The target was the putative Fis-like DNA-binding protein from a Xanthomonadales bacterium.

Target sequence: MKNGSAPLRPLREHVADSLAHYLGQLNGHAPCDLYQIVLDQVEAPLLQAVLEYSEGNQSRAAEILGLNRGTLRKKLKAHGLHQ

Starting binder sequence: SDESIIETSEKIIEKGKKSNDPNAKLGAAITAAFLAALLKRQLREAKKSGGSKKEIKKLEKKIRKSIRDANSLTASAAKLLIEAAKKKKKKKKH

The predicted pose of the binder on its target:
């Protein structure tokens, strides 16, 4: 509902809107790679931002993200963010 | 109908390019990535059914644009998230 000012929408609502729009366009065909498509657009900037905040320190970035360091390294490699 | 859906997606993407809200940019990036996936499926079906070279070339151009838009929106959202994180780090003490 809009009453003259609109609060910023949370990311989950934008993701839900994008997903609903995509699924509605498939005309009964099965989606493919849905999980990876969403991960590529959300996970990559998350990892990049935290790694930049941590000044390249992967151990600190893993701590901030709540991830095992081995898991973080694998995700960084998958997104082309590894060193 | 397919043309209308593509146009609606393109409007969402262009709105995201103009936004300073990283959440809106990420939503638009996801929309662009989904549009690319939809267009790739349409391209496969056009090739399978013997679609015209003009139709195929049009789809290929739209796919390239959608991928470029997804990457650009993601990169600009990441920049905004980094700047926001730096502001909160400076205000953590308050």
């Amino acid at each position: 509902m809009k009453n003259g000012s609109a609060p910023l929408r949370p990311l989950r609502e934008h993701v839900a809107d994008s997903l609903a729009h995509y699924l509605g366009q498939l005309n009964g065909h099965a989606p493919c790679d849905l999980y990876q498509i969403v991960l590529d657009q959300v996970e990559a900037p998350l990892l990049q931002a935290v790694l930049e905040y941590s000044e390249g320190n992967q151990s600190r970035a893993a701590e901030i993200l709540g991830l095992n360091r081995g898991t973080l390294r694998k995700k960084l490699k998958a997104h082309g963010l590894h060193q | 109908s397919d043309e209308s859906i593509i146009e609606t997606s393109e409007k969402i993407i262009e709105k995201g390019k103009k936004s300073n809200d990283p959440n809106a940019k990420l939503g638009a990036a996801i929309t662009a990535a989904f549009l690319a996936a939809l267009l790739k499926r349409q391209l496969r079906e056009a090739k399978k059914s013997g679609g015209s070279k003009k139709e195929i070339k049009k789809l290929e151009k739209k796919i390239r644009k959608s991928i470029r838009d997804a990457n650009s929106l993601t990169a600009s959202a990441a920049k905004l998230l980094i700047e926001a994180a730096k502001k909160k780090k400076k205000k953590k003490k308050h």

All structures and binding effects described here were predicted rather than measured, and experiments might show otherwise.

## Trial 1: S9T+T31I

S9T+T31I probably impaired binding, according to the predictions. The edits added a methyl group in the binder's first helix and replaced a hydroxyl-bearing residue with a hydrophobic one in its second. Neither sequence could be placed reliably on the target, so no contacts explained the difference. The starting design remained the parent sequence.

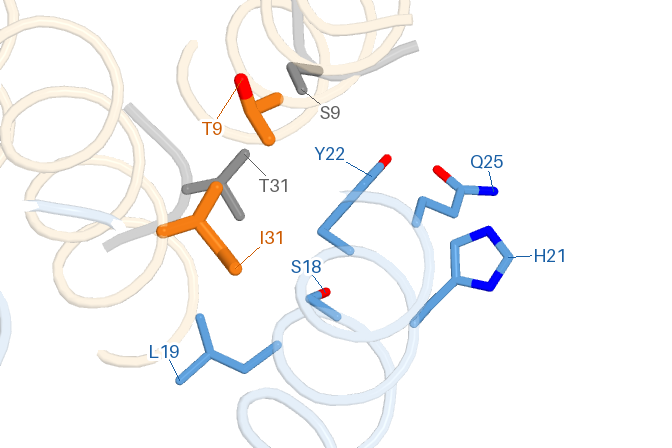
Binder edits S9T+T31I with target S18, L19, H21, Y22 and Q25, showing old side chains in gray, new ones in orange and target residues in blue. Dashes in these pictures mark polar contacts in a single prediction; the text goes by what most predictions agree on, which may be fewer bonds.

## Trial 2: R41W+T74R

Introducing R41W+T74R increased the binder's predicted affinity for the target. A defined binding arrangement emerged, in which W41, in the binder's second helix, lay against target loop residue H29, while R74, in the third, packed and hydrogen-bonded with target Q41. The broad indole ring and the long reach of arginine may both have helped, but their contributions could not be separated. Both edits entered the parent sequence.

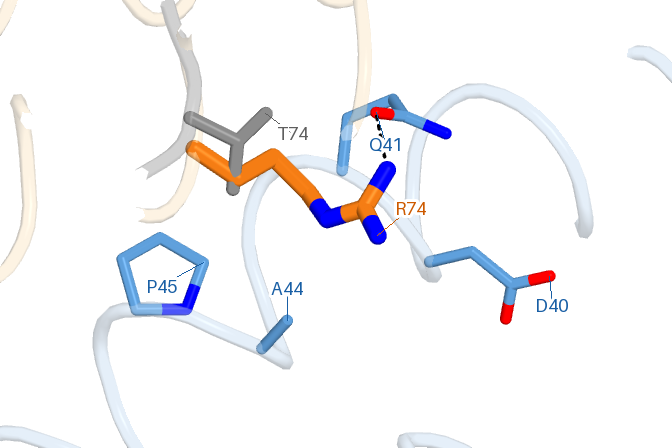
Binder edit T74R with target D40, Q41, A44 and P45.

## Trial 3: A33Y+A37M

Against the target, the A33Y+A37M form was predicted to perform worse than the parent sequence. In the binder's second helix, A33 had rested on target Q41, and A37 had grazed target Y22 and I37. With both enlarged, the binder had no dependable placement, suggesting that at least one site lacked room. The alanines were retained.

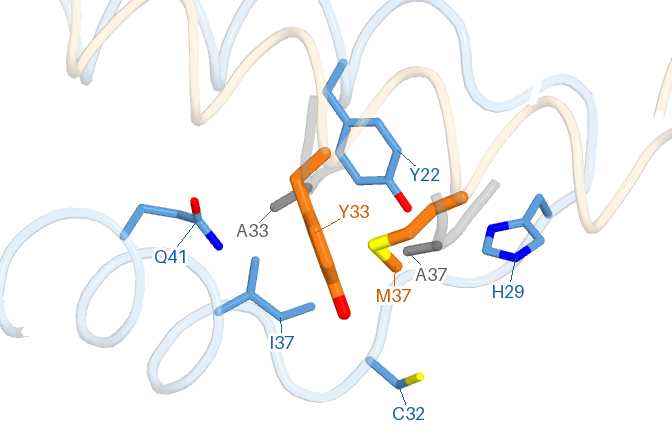
Binder edits A33Y+A37M with target Y22, H29, I37 and Q41.

## Trial 4: N23Y

With N23Y, the target was expected to be held about as tightly as before. Binder N23, near the start of the second helix, had hydrogen-bonded to the backbone of target R9 and leaned on target L11. Tyrosine lost that bond but lay against both P10 and L11 of the target, so ring packing may have compensated. The edit was not adopted.

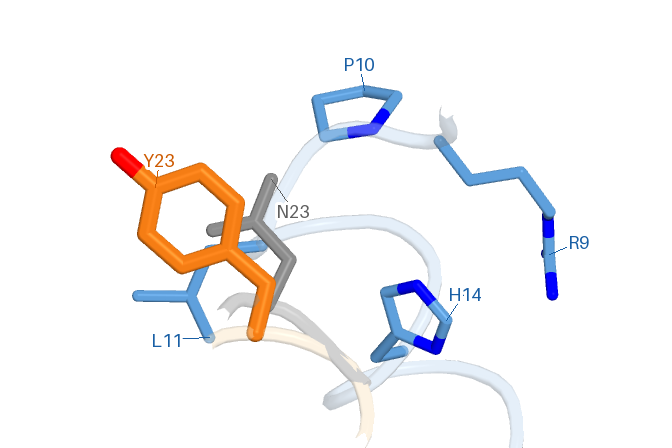
Binder edit N23Y with target R9, P10, L11 and H14.

## Trial 5: R74Q

When R74Q was modelled, the binder performed much like the parent sequence. Glutamine gave up arginine's hydrogen bond and packing with target Q41 and settled against target P45 instead. Neither the positive charge nor that particular bond therefore seemed essential when another fairly long, polar side chain was present. Arginine was kept.

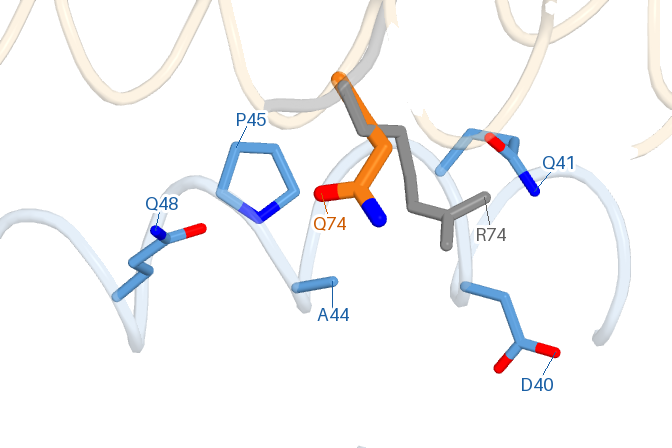
Binder edit R74Q with target D40, Q41, A44, P45 and Q48.

## Trial 6: I82A

I82A probably made little difference to predicted binding. In the binder's third helix, I82 had covered target Q48, A49 and E52, whereas alanine reached only E52. Elsewhere, binder A85 gained contact with target Y53, and binder F34 lost contact with target V38. A large hydrophobic residue appeared dispensable beside this partly polar patch, but the parent sequence was left unchanged.

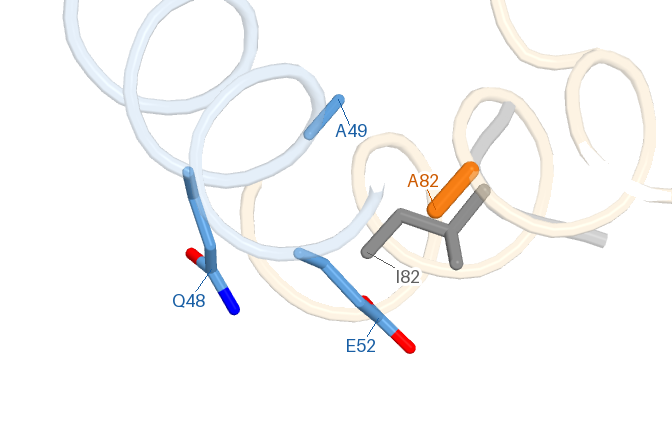
Binder edit I82A with target Q48, A49 and E52.

## Trial 7: A24H+R74L

Introducing A24H+R74L sharply decreased the predicted affinity. Binder A24, in the second helix, had only brushed target H14, and binder R74 had been bonded to target Q41; the variant could not be positioned reliably. Histidine may have crowded the target, or leucine may have suited the polar surroundings of position 74 poorly. Neither edit was kept.

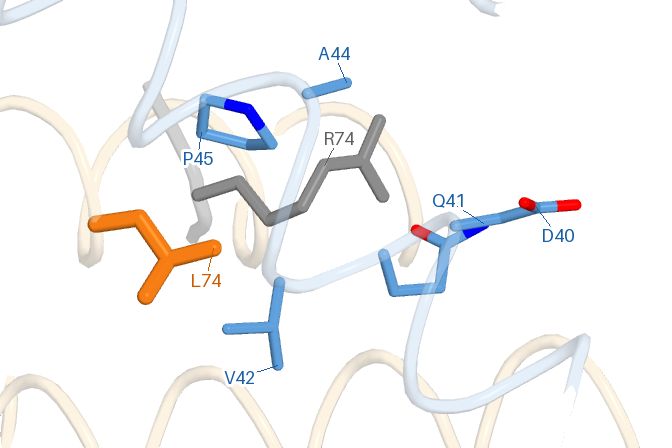
Binder edit R74L with target D40, Q41, V42, A44 and P45.

## Trial 8: L26Y+F34M

The L26Y+F34M form fared worse against the target than the parent sequence in the predictions. In the binder's second helix, L26 had contacted target L11 and P45, while F34 had nestled among target S18, L19, Y22, L34, I37 and V38. No clear binding arrangement survived. Tyrosine may have been too bulky, or flexible methionine a poor replacement for the ring in this largely hydrophobic pocket. Both edits were discarded.

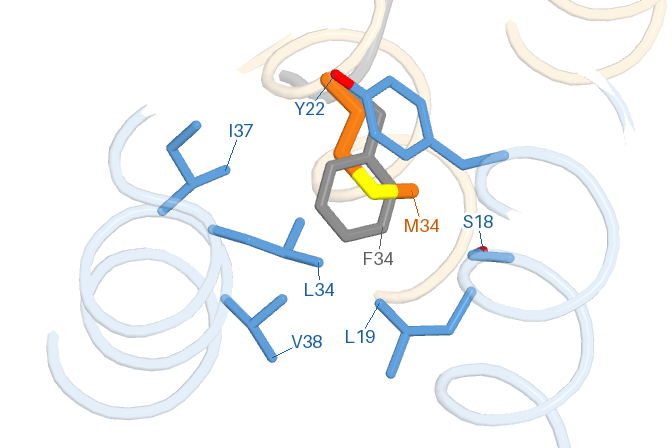
Binder edit F34M with target S18, L19, Y22, L34, I37 and V38.

## Trial 9: R74S

Had R74S been adopted, the predicted hold on the target would have weakened. Arginine's contacts with target Q41 gave way to an uncertain placement of the whole binder. Since glutamine had been tolerated, serine was plausibly too short to reach either Q41 or P45 on the target, a reading consistent with the threonine of the starting design. R74 remained.

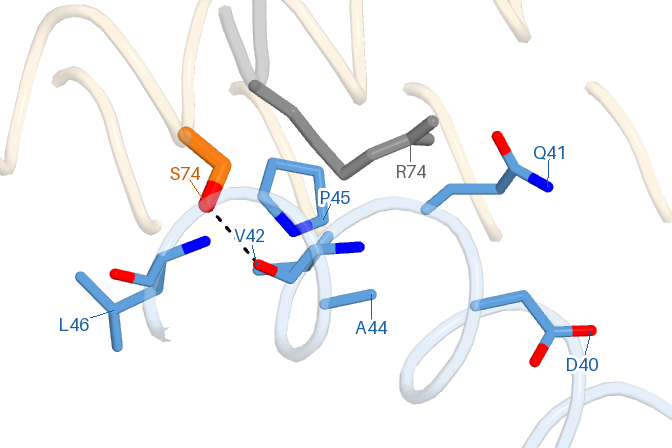
Binder edit R74S with target D40, Q41, V42, A44 and P45.

## Trial 10: N23S+F34S

In modelling, the N23S+F34S binder underperformed the parent sequence. The edits removed the amide that had bonded to the backbone of target R9 and the ring that had sat among target L19, Y22, L34, I37 and V38, and the binding geometry became unclear. A small hydroxyl side chain would be expected to leave that pocket unfilled, although F34S was not tested alone. The pair was set aside.

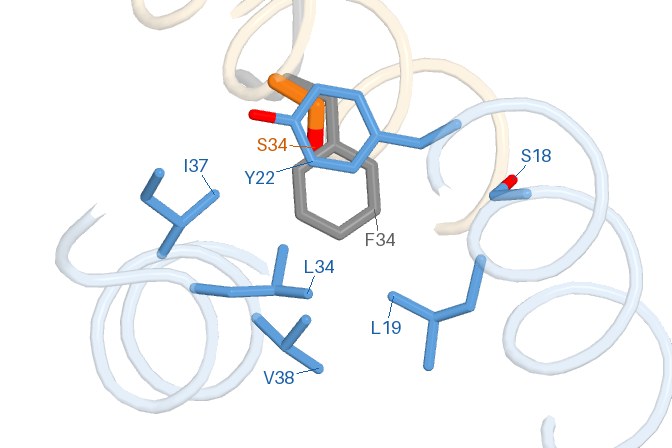
Binder edit F34S with target S18, L19, Y22, L34, I37 and V38.

## Trial 11: L81N

L81N probably weakened binding in the model. L81, in the binder's third helix, had made only glancing contact with target P45 and A49, yet the asparagine variant had no reliable placement. Such light contact hardly explained the loss. An amide may have been unfavorable beside these nonpolar residues, or asparagine may have destabilized the helix. Leucine was retained.

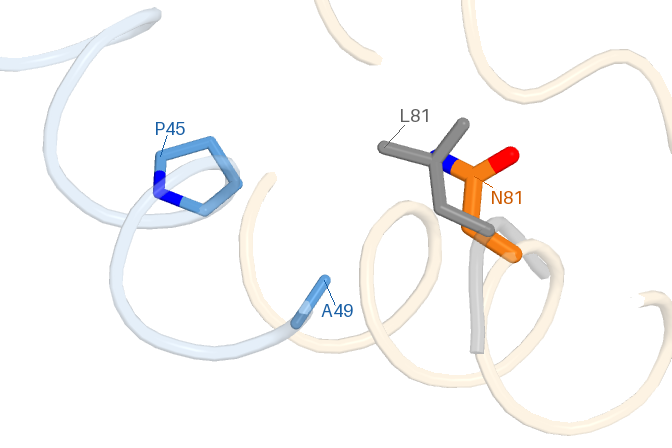
Binder edit L81N with target P45 and A49.

## Trial 12: A29Q

Introducing A29Q greatly reduced the binder's computed affinity. A29, in the second helix, had only just reached target Q41, and with glutamine there the complex was no longer well defined. The alanine probably occupied a tight space where a longer, polar side chain could not fit. The edit was rejected.

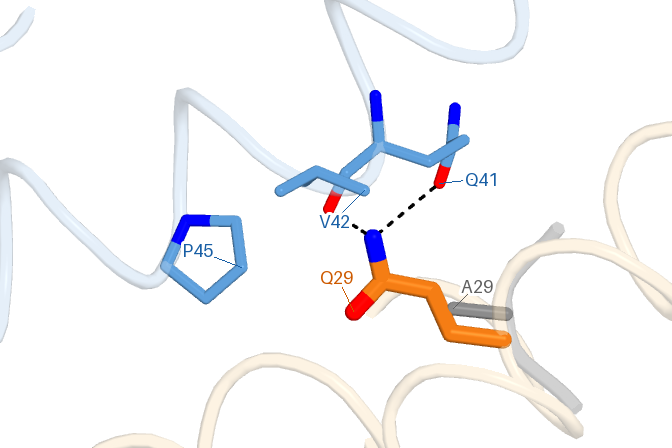
Binder edit A29Q with target Q41, V42 and P45.

## Trial 13: A85M

Against the target, the A85M form was predicted to perform better than the parent sequence. A85, in the binder's third helix, had made no lasting contact, whereas methionine extended to target A49, V50 and Y53. Its flexible, nonpolar side chain apparently covered a hydrophobic patch that alanine had left open. A85M was carried forward.

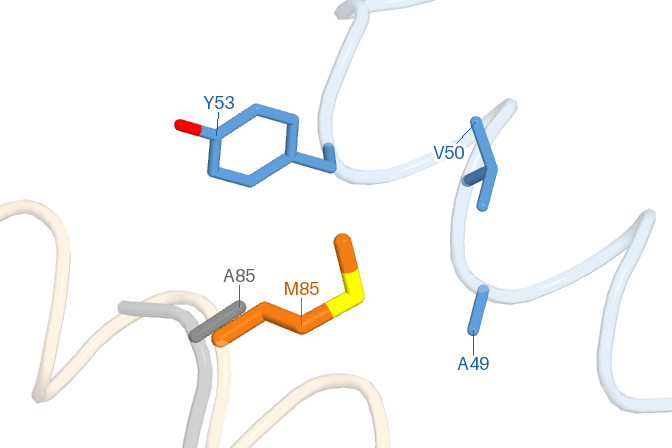
Binder edit A85M with target A49, V50 and Y53.

## Trial 14: N23D+A33M

With N23D+A33M, the target was expected to be held far more weakly. Binder N23 had bonded to the backbone of target R9 and contacted target P10 and L11, while binder A33 had lain against target Q41. The variant could not be placed with confidence. Aspartate lacks asparagine's hydrogen-bond donor, and methionine may have overfilled position 33, as tyrosine might have done earlier. Either could have been responsible, and neither was adopted.

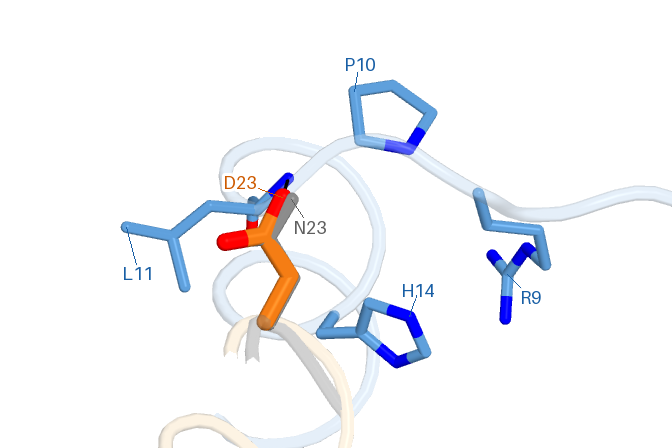
Binder edit N23D with target R9, P10, L11 and H14.

## Trial 15: I5A

When I5A was assessed, the binder was predicted to outperform the parent sequence. I5, in the first helix, had packed against target Q25. Alanine preserved that contact and added a hydrogen bond to Q25 through its backbone, perhaps because the smaller side chain allowed a closer approach. The edit joined the parent sequence.

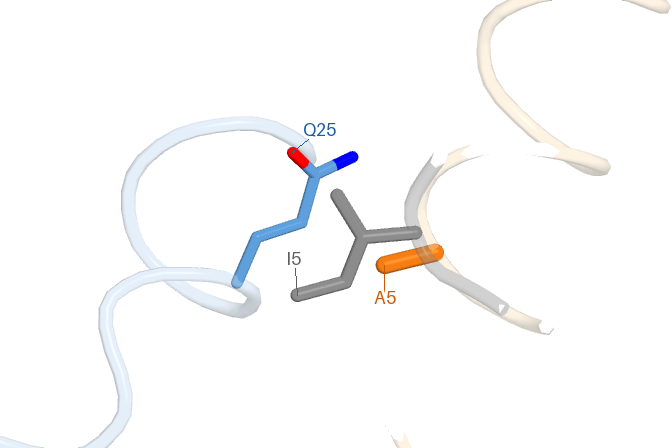
Binder edit I5A with target Q25.

## Trial 16: L26I

L26I probably improved binding, as modelled. Isoleucine kept leucine's contacts with target L11 and P45 and also reached target V42. Because the two residues are isomers, the gain likely reflected shape, with branching nearer the binder's backbone fitting this nonpolar patch better. I26 was carried forward.

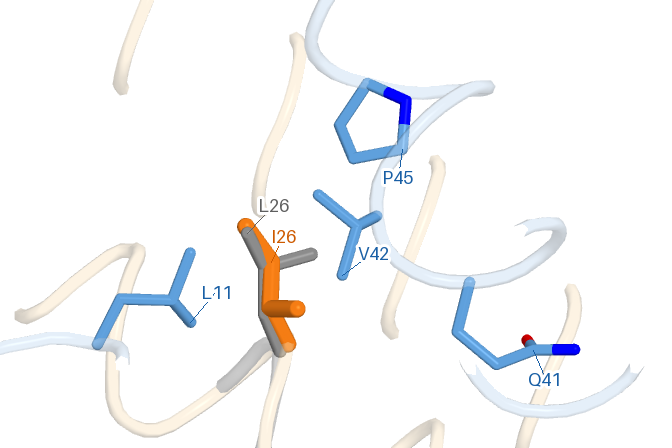
Binder edit L26I with target L11, Q41, V42 and P45.

## Trial 17: S9T+I82A

Introducing S9T+I82A raised the predicted affinity. Binder S9 had hydrogen-bonded to target H21; threonine kept that bond, formed another to target Q25 and packed against H21. Binder A82 touched target A49 and E52, as I82 had. Meanwhile, binder A5, T8 and L81 lost packing with target Q25, H21 and P45, respectively.

The new contacts and the earlier neutrality of I82A pointed toward T9, but the parent sequence had since changed, and S9T had also been part of an unfavorable pair in trial 1. Credit therefore remained uncertain. Both edits were adopted.

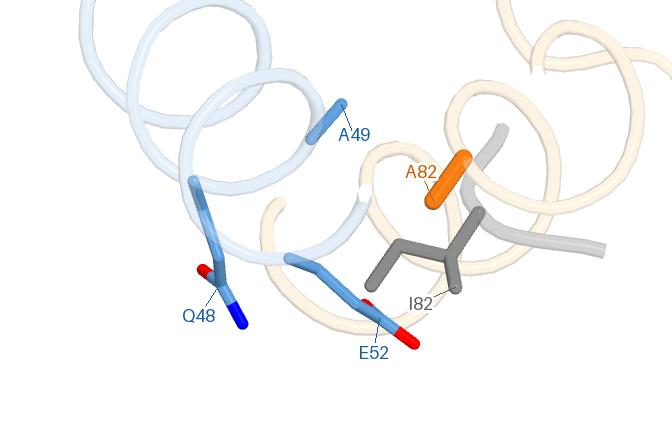
Binder edit I82A with target Q48, A49 and E52.

## Trial 18: A84L

The A84L form was predicted to perform on a par with the parent sequence. Neither alanine nor leucine at this position in the binder's third helix made sustained contact with the target, so the added hydrophobic bulk presumably had nothing to engage. The edit was not kept.

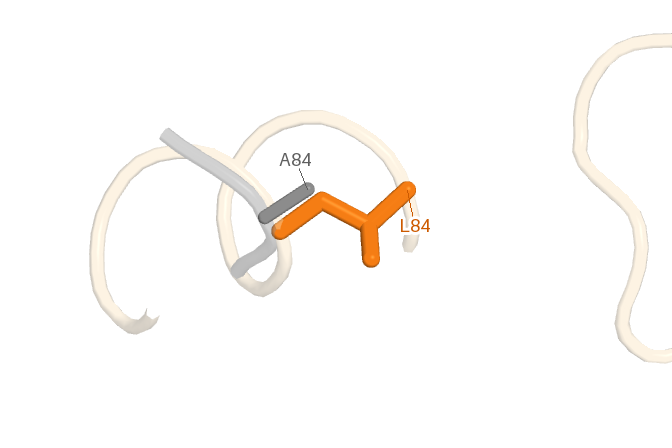
Binder edit A84L, with no target residue close enough to be drawn.

## The resulting design

The best design carried I5A+S9T+L26I+R41W+T74R+I82A+A85M. It was predicted to bind far better than the starting design, through a confidently modelled interface.

Final binder sequence: SDESAIETTEKIIEKGKKSNDPNAKIGAAITAAFLAALLKWQLREAKKSGGSKKEIKKLEKKIRKSIRDANSLRASAAKLLAEAMKKKKKKKKH

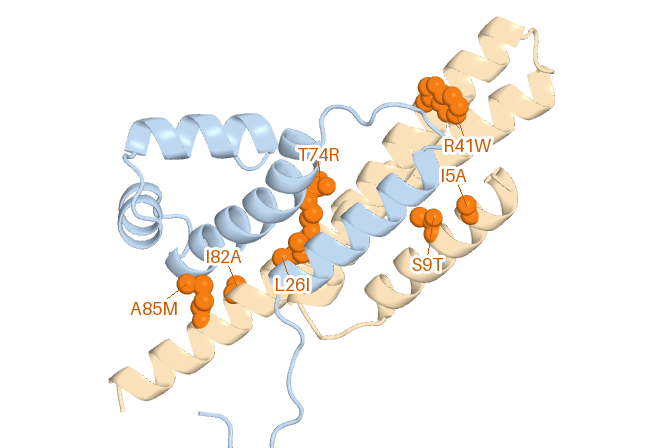
The whole final complex, with the target in pale blue, the binder in pale orange and side chains that differ from the start as orange spheres.

The predictions favored a largely hydrophobic center on the binder's second helix. F34 filled the pocket around target L19, Y22, L34, I37 and V38, I30 lay against target V15 and V38, and branched I26 met target L11, V42 and P45. Polar contacts bordered this center, with binder T31 and the G27 backbone bonding to target S18, and binder N23 to the backbone of target R9, although tyrosine served comparably at position 23. Binder W41 extended the interface to target H29.

On the first helix, the predictions favored small residues facing target H21 and Q25, namely alanine at position 5 and probably threonine at 9. On the third, they favored a long polar side chain at 74, near target Q41 and P45, and nonpolar ones at 81 and 85, against target A49, V50 and Y53. Alanine sufficed at binder position 82, and binder K86 formed a salt bridge with target E52.

The binder changes that the predictions disfavored were glutamine in place of the small A29, serine at 74 and asparagine at 81. Enlarging A24, A33 or A37, or replacing F34, also appeared risky, though that evidence came only from paired edits. Added bulk was predicted to help where it reached an open nonpolar patch, as at position 85, and to gain nothing where it missed the target, as at 84.